# Interface edits in a minibinder against the ribonuclease 3 DRBM domain

The binder covered a surface of the DRBM domain of ribonuclease 3 from Campylobacter fetus subsp. fetus where two helices meet the edge of a β-sheet. Nonpolar side chains lined this patch, bordered by charged residues and the C-terminal tail.

Target sequence: DYKTTLQEITQARFGVTPRYELVSSSGPDHKKSFEMAVFLNDKELARAIGNSKKEAEQSAAWKVLQGMNI

Starting minibinder, 88 residues: MEKIYLSNREFAEKALELVLSGEIPASEIAKELAKARKKIIENGGKPVEVEIVDPKTGKVYIVKVSEEQAERSEEFFKNLAEADKNAQ

The two are predicted to dock like this:
């Protein structure tokens, strides 16, 4: 679970918790895409698109972890 | 002057810490990683050292990076720098 892993690292290292925000959504109701951004404090670290808000959040968290070589 | 050698993970974490605290802009870290990648290409693919300095403490953090590691980290900090610019 990428969201949980990111939270554990950021809390241990920086004393902060990631925050996720909806940037946009598009598509028909039965096939919506969601773009979510992940922040530490007020700084956006990554964005991702998914078929649900949770999926997009997991993908955004994964991008942060990849940038940190995890 | 204190020099501290870090693993790639430790360096990424320290660099992000410095960016989040406002001590170093993400664009500066991306720039240093781009220089490192160019050096690696010019030297036949051998890893090189990258340094960042914490301006508050004067500590020097050093990591040895391969081309793949430098490219991945450069992309991350470049995207972070662009997100800051777009947020205006």
């Amino acid at each position: 679970d990428y969201k949980t892993t990111l939270q554990e690292i950021t809390q241990a290292r920086f004393g902060v918790t990631p925050r996720y925000e909806l940037v946009s959504s598009s598509g028909p109701d039965h096939k919506k895409s969601f773009e979510m951004a992940v922040f530490l404090n007020d700084k956006e670290l990554a964005r991702a698109i998914g078929n649900s808000k949770k999926e997009a959040e997991q993908s955004a968290a994964w991008k942060v972890l990849q940038g940190m070589n995890i | 002057m204190e020099k501290i050698y870090l693993s790639n993970r430790e360096f990424a974490e320290k660099a992000l810490e410095l960016v989040l605290s406002g001590e170093i802009p993400a664009s500066e870290i991306a720039k240093e990683l781009a220089k490192a990648r160019k050096k690696i290409i010019e030297n036949g693919g051998k890893p090189v050292e990258v340094e960042i300095v914490d301006p508050k403490t004067g500590k020097v953090y050093i990591v040895k990076v391969s081309e793949e590691q430098a490219e991945r980290s450069e992309e991350f900090f470049k995207n972070l720098a662009e997100a800051d610019k777009n947020a205006q």

Helix 1 of the binder lay against target Arg13, Phe14, Leu40, Lys43, Leu45, Met68 and Ile70. Helix 3 spanned the target strand at Lys43 to Leu45 and the target helix at Val64, Gln66 and Gly67. All structures and binding outcomes described here were computed rather than measured.

## Glu13→Ile

Glu13→Ile amounted to a predicted upgrade in binding over the starting design. In helix 1, the glutamate had formed a salt bridge with target Arg13 and touched target Met68. Isoleucine stayed against both and also reached target Phe14, while binder Glu10 took over the salt bridge and binder Asn8 gained a backbone hydrogen bond to target Asn69. The edit probably added nonpolar contact without sacrificing charge pairing. This mutant became the current lead.

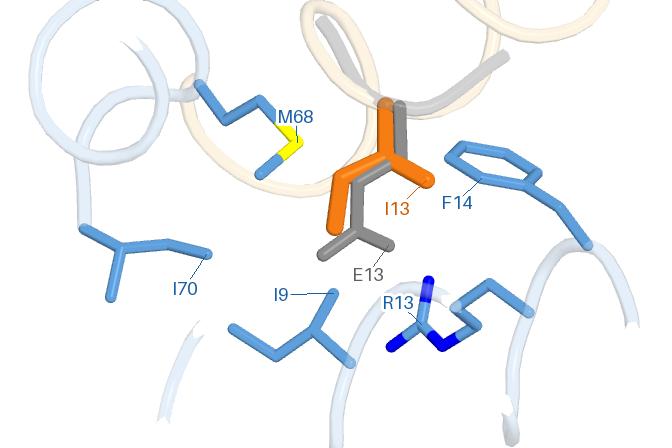
Glu13→Ile, with the old side chain in gray, the new one in orange and target residues, including Arg13, Phe14 and Met68, in blue. Each close-up shows one of several predicted models, with close polar atoms joined by dashes; some don't hold up in repeat predictions, and the text doesn't count them.

## Asn8→Ser

Asn8→Ser yielded a binder predicted to be equivalent to the current lead. The shorter helix 1 residue only grazed target Asn69 and lost the backbone hydrogen bond to it. Binder Ser73 gained a hydrogen bond to the same residue, which may have compensated. The edit was not kept.

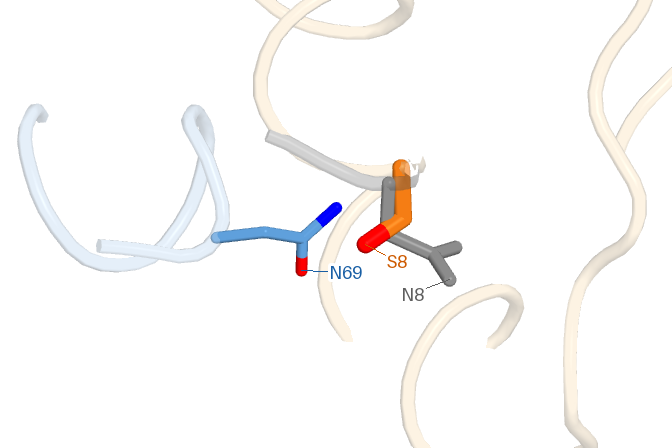
Asn8→Ser beside target Asn69.

## Ile13→Leu

Ile13→Leu left predicted affinity as it was. Leucine still met target Arg13 and Met68 but not Phe14, and binder Asn8 lost its backbone hydrogen bond to target Asn69. Since these losses cost little, the Phe14 contact alone seems unlikely to explain the advantage of isoleucine over glutamate. Ile13 was retained.

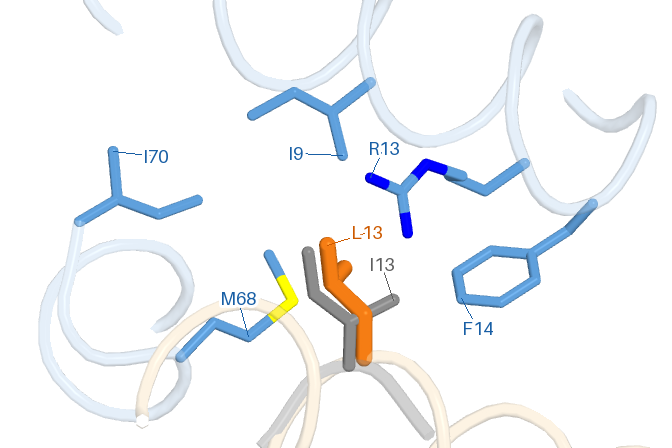
Ile13→Leu among target Arg13, Phe14 and Met68.

## Asn79→His

Put simply, Asn79→His made the modelled binder hold the target more tightly. The asparagine in helix 3 had made no consistent contact. Histidine hydrogen-bonded to target Glu44 and lay along target Glu44, Leu45 and Ala46. Its ring, which offers both a flat face and polar nitrogens, apparently suited this strand edge. The edit was carried forward.

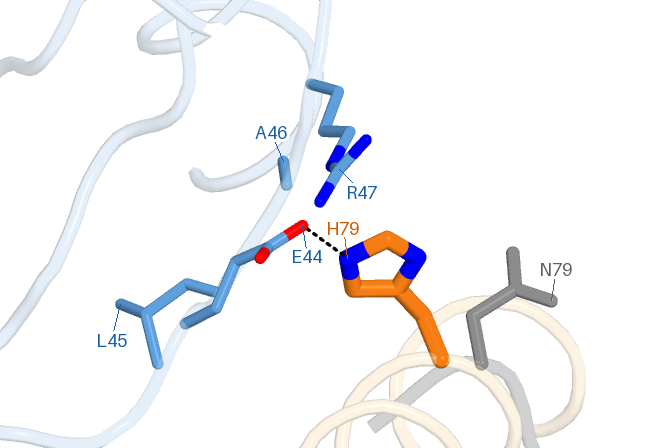
Asn79→His alongside target Glu44, Leu45, Ala46 and Arg47.

## Glu17→Leu

When Glu17→Leu was introduced into the current lead, predicted binding was greatly weakened. The glutamate in helix 1 had rested against target Phe14, whereas the mutant could not be placed reliably on the target. Leucine might seem a natural partner for an aromatic ring, and the contacts did not explain the loss. Glu17 was kept.

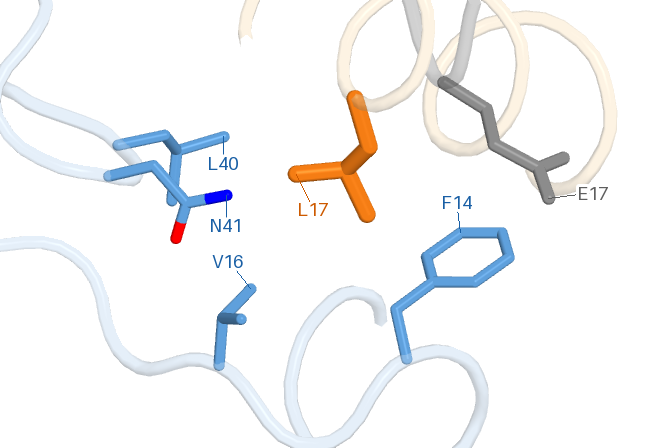
Glu17→Leu with target Phe14, Val16, Leu40 and Asn41.

## Asn8→Ser, Val53→Ile and Asn86→Arg

Together, Asn8→Ser, Val53→Ile and Asn86→Arg represented an upgrade in computed binding. Binder position 8 touched target Asn69 before and after, and position 53, in strand 2, stayed out of the interface. In helix 3, Arg86 replaced an unengaged asparagine and formed a salt bridge with target Glu44, although it also approached the positive charge of target Arg47. Binder Leu80 lost contact with target Lys43. The salt bridge was a plausible contributor, but the gain could not be assigned to any one edit. All three entered the current lead.

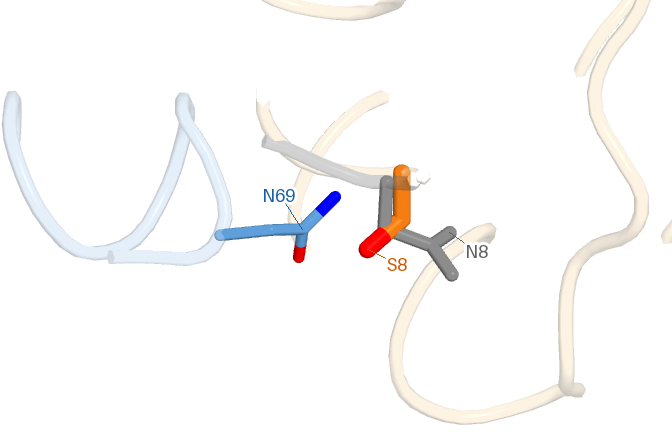
Asn8→Ser next to target Asn69.

## Leu80→Ile

Applied to this binder, Leu80→Ile yielded a much tighter predicted complex. Both isomers sat against target Leu45 from helix 3. The visible changes lay in helix 1, where binder Leu16 regained contact with target Leu45 and Met68 and binder Ser8 made a backbone hydrogen bond to target Asn69. Branching closer to the backbone may have let both helices seat better. Ile80 was adopted.

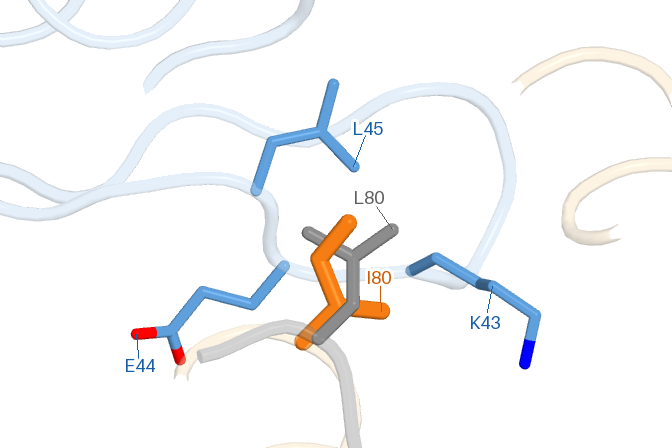
Leu80→Ile opposite target Lys43, Glu44 and Leu45.

## Phe76→Leu

Phe76→Leu improved predicted affinity. The smaller side chain kept its contacts with target Leu45 and Gly67 but no longer reached Val64. Nearby in helix 3, binder Gln69 met target Asn69, and binder Ser73 hydrogen-bonded to the backbone of target Gly67. In exchange, binder Ser8 and Arg72 lost hydrogen bonds to target Asn69, and binder Leu16 parted from target Met68. Removing the ring perhaps allowed helix 3 to settle against the end of the target helix. This mutant became the current lead.

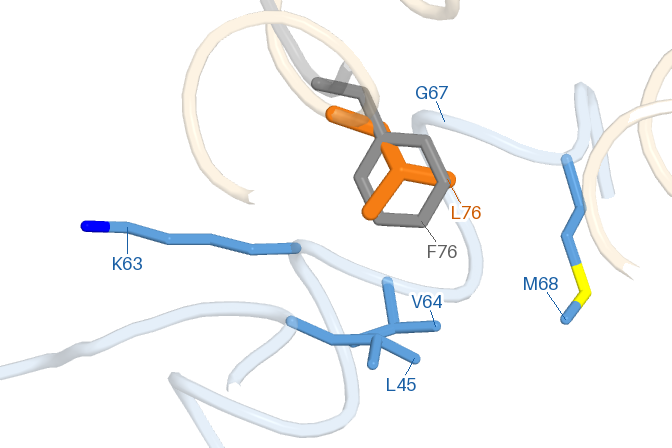
Phe76→Leu with target Leu45, Val64, Gly67 and Met68.

## Gln69→Asn

With Gln69→Asn, the binder was expected to hold the target much as before. Either amide in this helix 3 position touched target Asn69, suggesting that side-chain length mattered little at this edge of the interface. The binder kept Gln69.

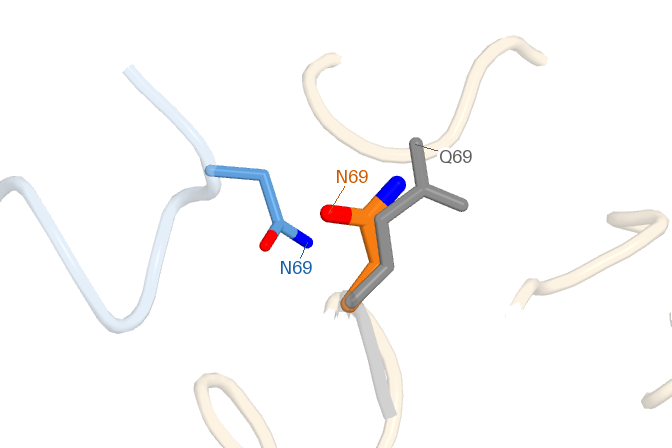
Binder Gln69→Asn near target Asn69.

## Ala83→Tyr

When Ala83→Tyr was introduced, computed binding was essentially unchanged. From helix 3, alanine had touched only target Glu44, while tyrosine also reached target Phe39 and Lys43. Target Lys43 gained contact with binder Ile80 but lost it with binder Leu20, and the salt bridge from binder Arg86 to target Glu44 disappeared. Gains and losses seemed to cancel, and Ala83 stayed.

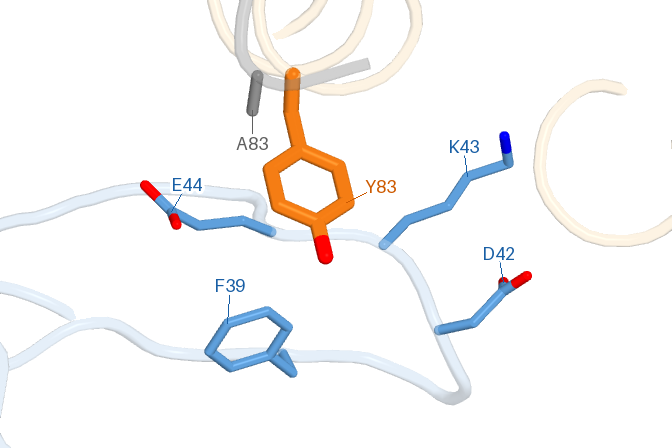
Ala83→Tyr beside target Phe39, Asp42, Lys43 and Glu44.

## Val19→Ser, Leu20→Glu and Arg72→His

The combination of Val19→Ser, Leu20→Glu and Arg72→His was a severe downgrade in predicted binding. In helix 1, Ser19 kept little of valine's contact with target Lys43. Glu20 still met target Leu40 and Lys43 and hydrogen-bonded to target Asn41, but lacked leucine's contact with target Phe14. In helix 3, His72 remained against target Gln66 and added a hydrogen bond to it. Binder Leu16 and Ile80 picked up contacts with target Leu40 and Lys43, respectively.

Placing polar groups over a largely nonpolar patch may have cost more than the new hydrogen bonds returned, although no edit was examined alone. None was kept.

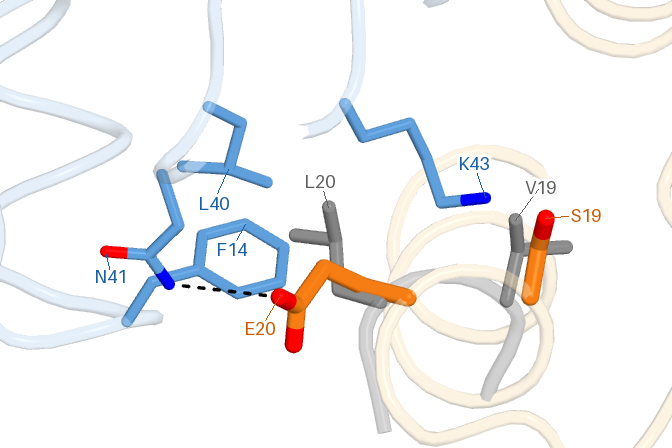
Leu20→Glu and Val19→Ser with target Phe14, Leu40, Asn41 and Lys43.

## Arg86→Lys

Arg86→Lys gave a binder computed to be on a par with the current lead. Lysine had no persistent contact, so both the salt bridge to target Glu44 and the close approach to target Arg47 were gone. An attraction and a repulsion may have been removed together. Arg86 was retained.

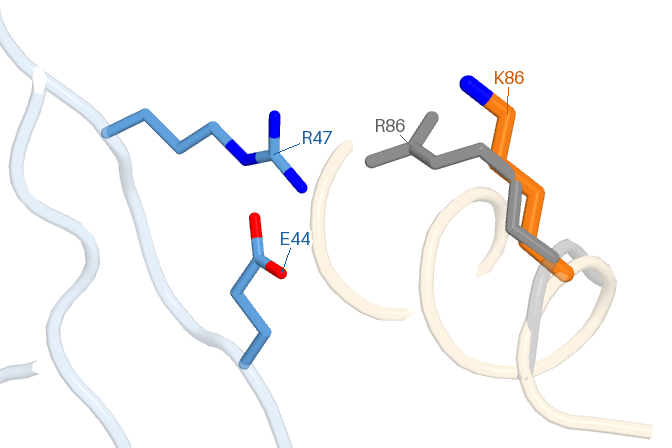
Arg86→Lys near target Glu44 and Arg47.

## Ile80→Tyr

Ile80→Tyr weakened predicted affinity. Tyrosine touched target Lys43 as well as Leu45, and binder Leu76 reached target Val64, but binder Val19 and Leu20 both lost contact with target Lys43. The bulky ring probably disturbed the packing between that lysine and helix 1. The edit was discarded.

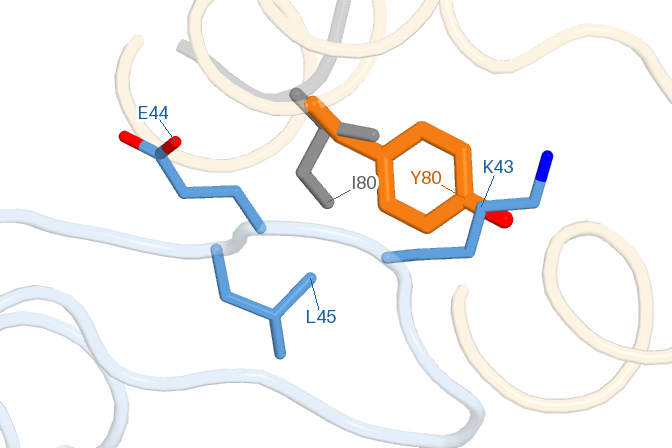
Ile80→Tyr facing target Lys43, Glu44 and Leu45.

## Ser8→Phe

In short, Ser8→Phe loosened the binder's predicted hold on the target. Phenylalanine kept the contact with target Asn69 and extended to target Met68. However, target Asn69 lost its contact with binder Gln69 and its hydrogen bond with binder Ser73. Serine and asparagine had performed alike here, so the large ring may have crowded this polar corner. Ser8 remained.

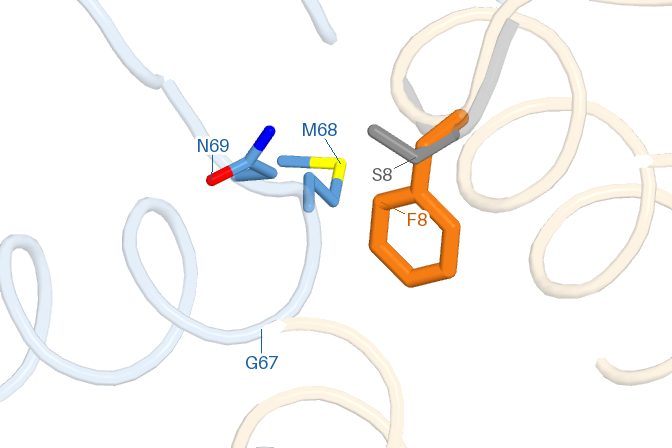
Ser8→Phe with target Gly67, Met68 and Asn69.

## Leu16→Asp

When Leu16→Asp was placed in the current lead, modelled binding fell sharply. The leucine in helix 1 had lain against target Phe14, and no dependable binding arrangement emerged for the mutant. A likely cause was the cost of burying a short, charged side chain in the nonpolar patch around target Phe14, Leu45 and Met68. Leu16 was kept.

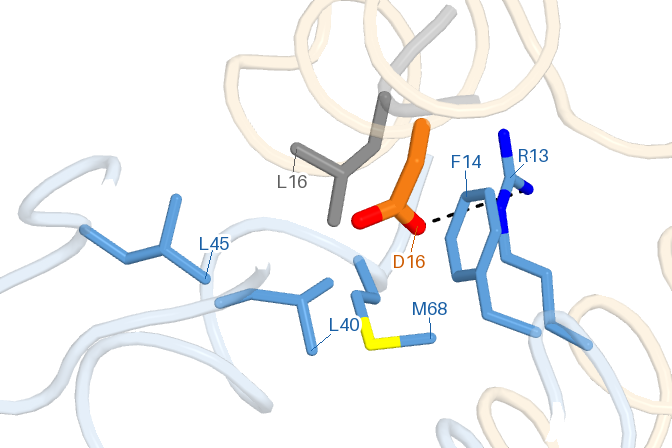
Leu16→Asp among target Phe14, Leu40, Leu45 and Met68.

## Lys31→Arg

Lys31→Arg was a neutral edit for predicted binding. Neither side chain engaged the target from helix 2, and the exchange preserved the positive charge. It was not carried forward.

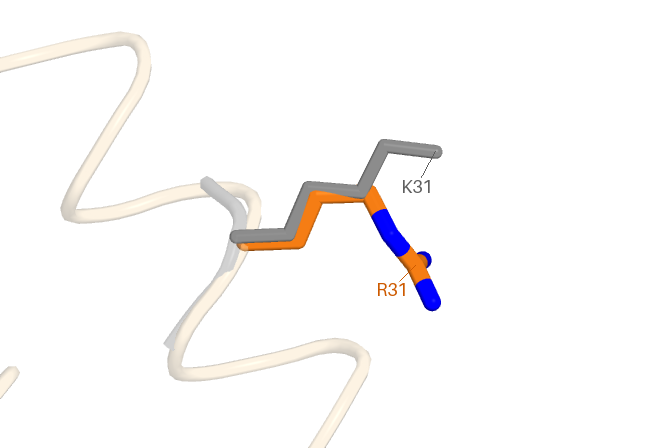
Lys31→Arg, with no target residue close enough to be drawn.

## The final design and the target's preferences

The best design overall carried Asn8→Ser, Glu13→Ile, Val53→Ile, Phe76→Leu, Asn79→His, Leu80→Ile and Asn86→Arg. It was predicted to bind far better than the starting design, and its interface was modelled with confidence.

Final sequence: MEKIYLSSREFAIKALELVLSGEIPASEIAKELAKARKKIIENGGKPVEVEIIDPKTGKVYIVKVSEEQAERSEELFKHIAEADKRAQ

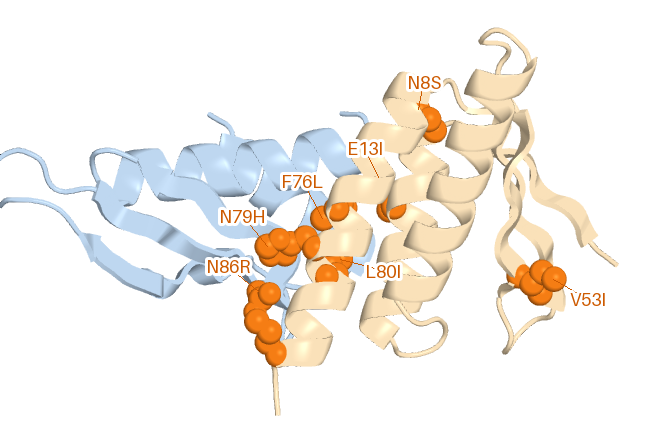
The final complex, with the target in pale blue, the binder in pale orange and side chains that differ from the start as orange spheres.

On binder helix 1, the predictions favored aliphatic side chains around target Phe14: isoleucine or leucine at position 13, leucine at 16 and, on the evidence of a combined mutant, probably leucine at 20 beside Val19. Glutamate was strongly preferred to leucine at 17. On helix 3, they favored Leu76 and especially Ile80 against target Leu45, with His79 along the strand and hydrogen-bonded to target Glu44.

At the polar rim, binder Glu10, Asp84 and Arg86 paired with target Arg13, Lys43 and Glu44, respectively, although the last pairing appeared dispensable. Binder Ser73 hydrogen-bonded to target Gly67 and Asn69, and a small polar residue suited binder position 8. The predictions disfavored a negative charge at binder position 16 and large aromatic rings at 8, 76 and 80, where smaller side chains fared better despite reaching less of the target.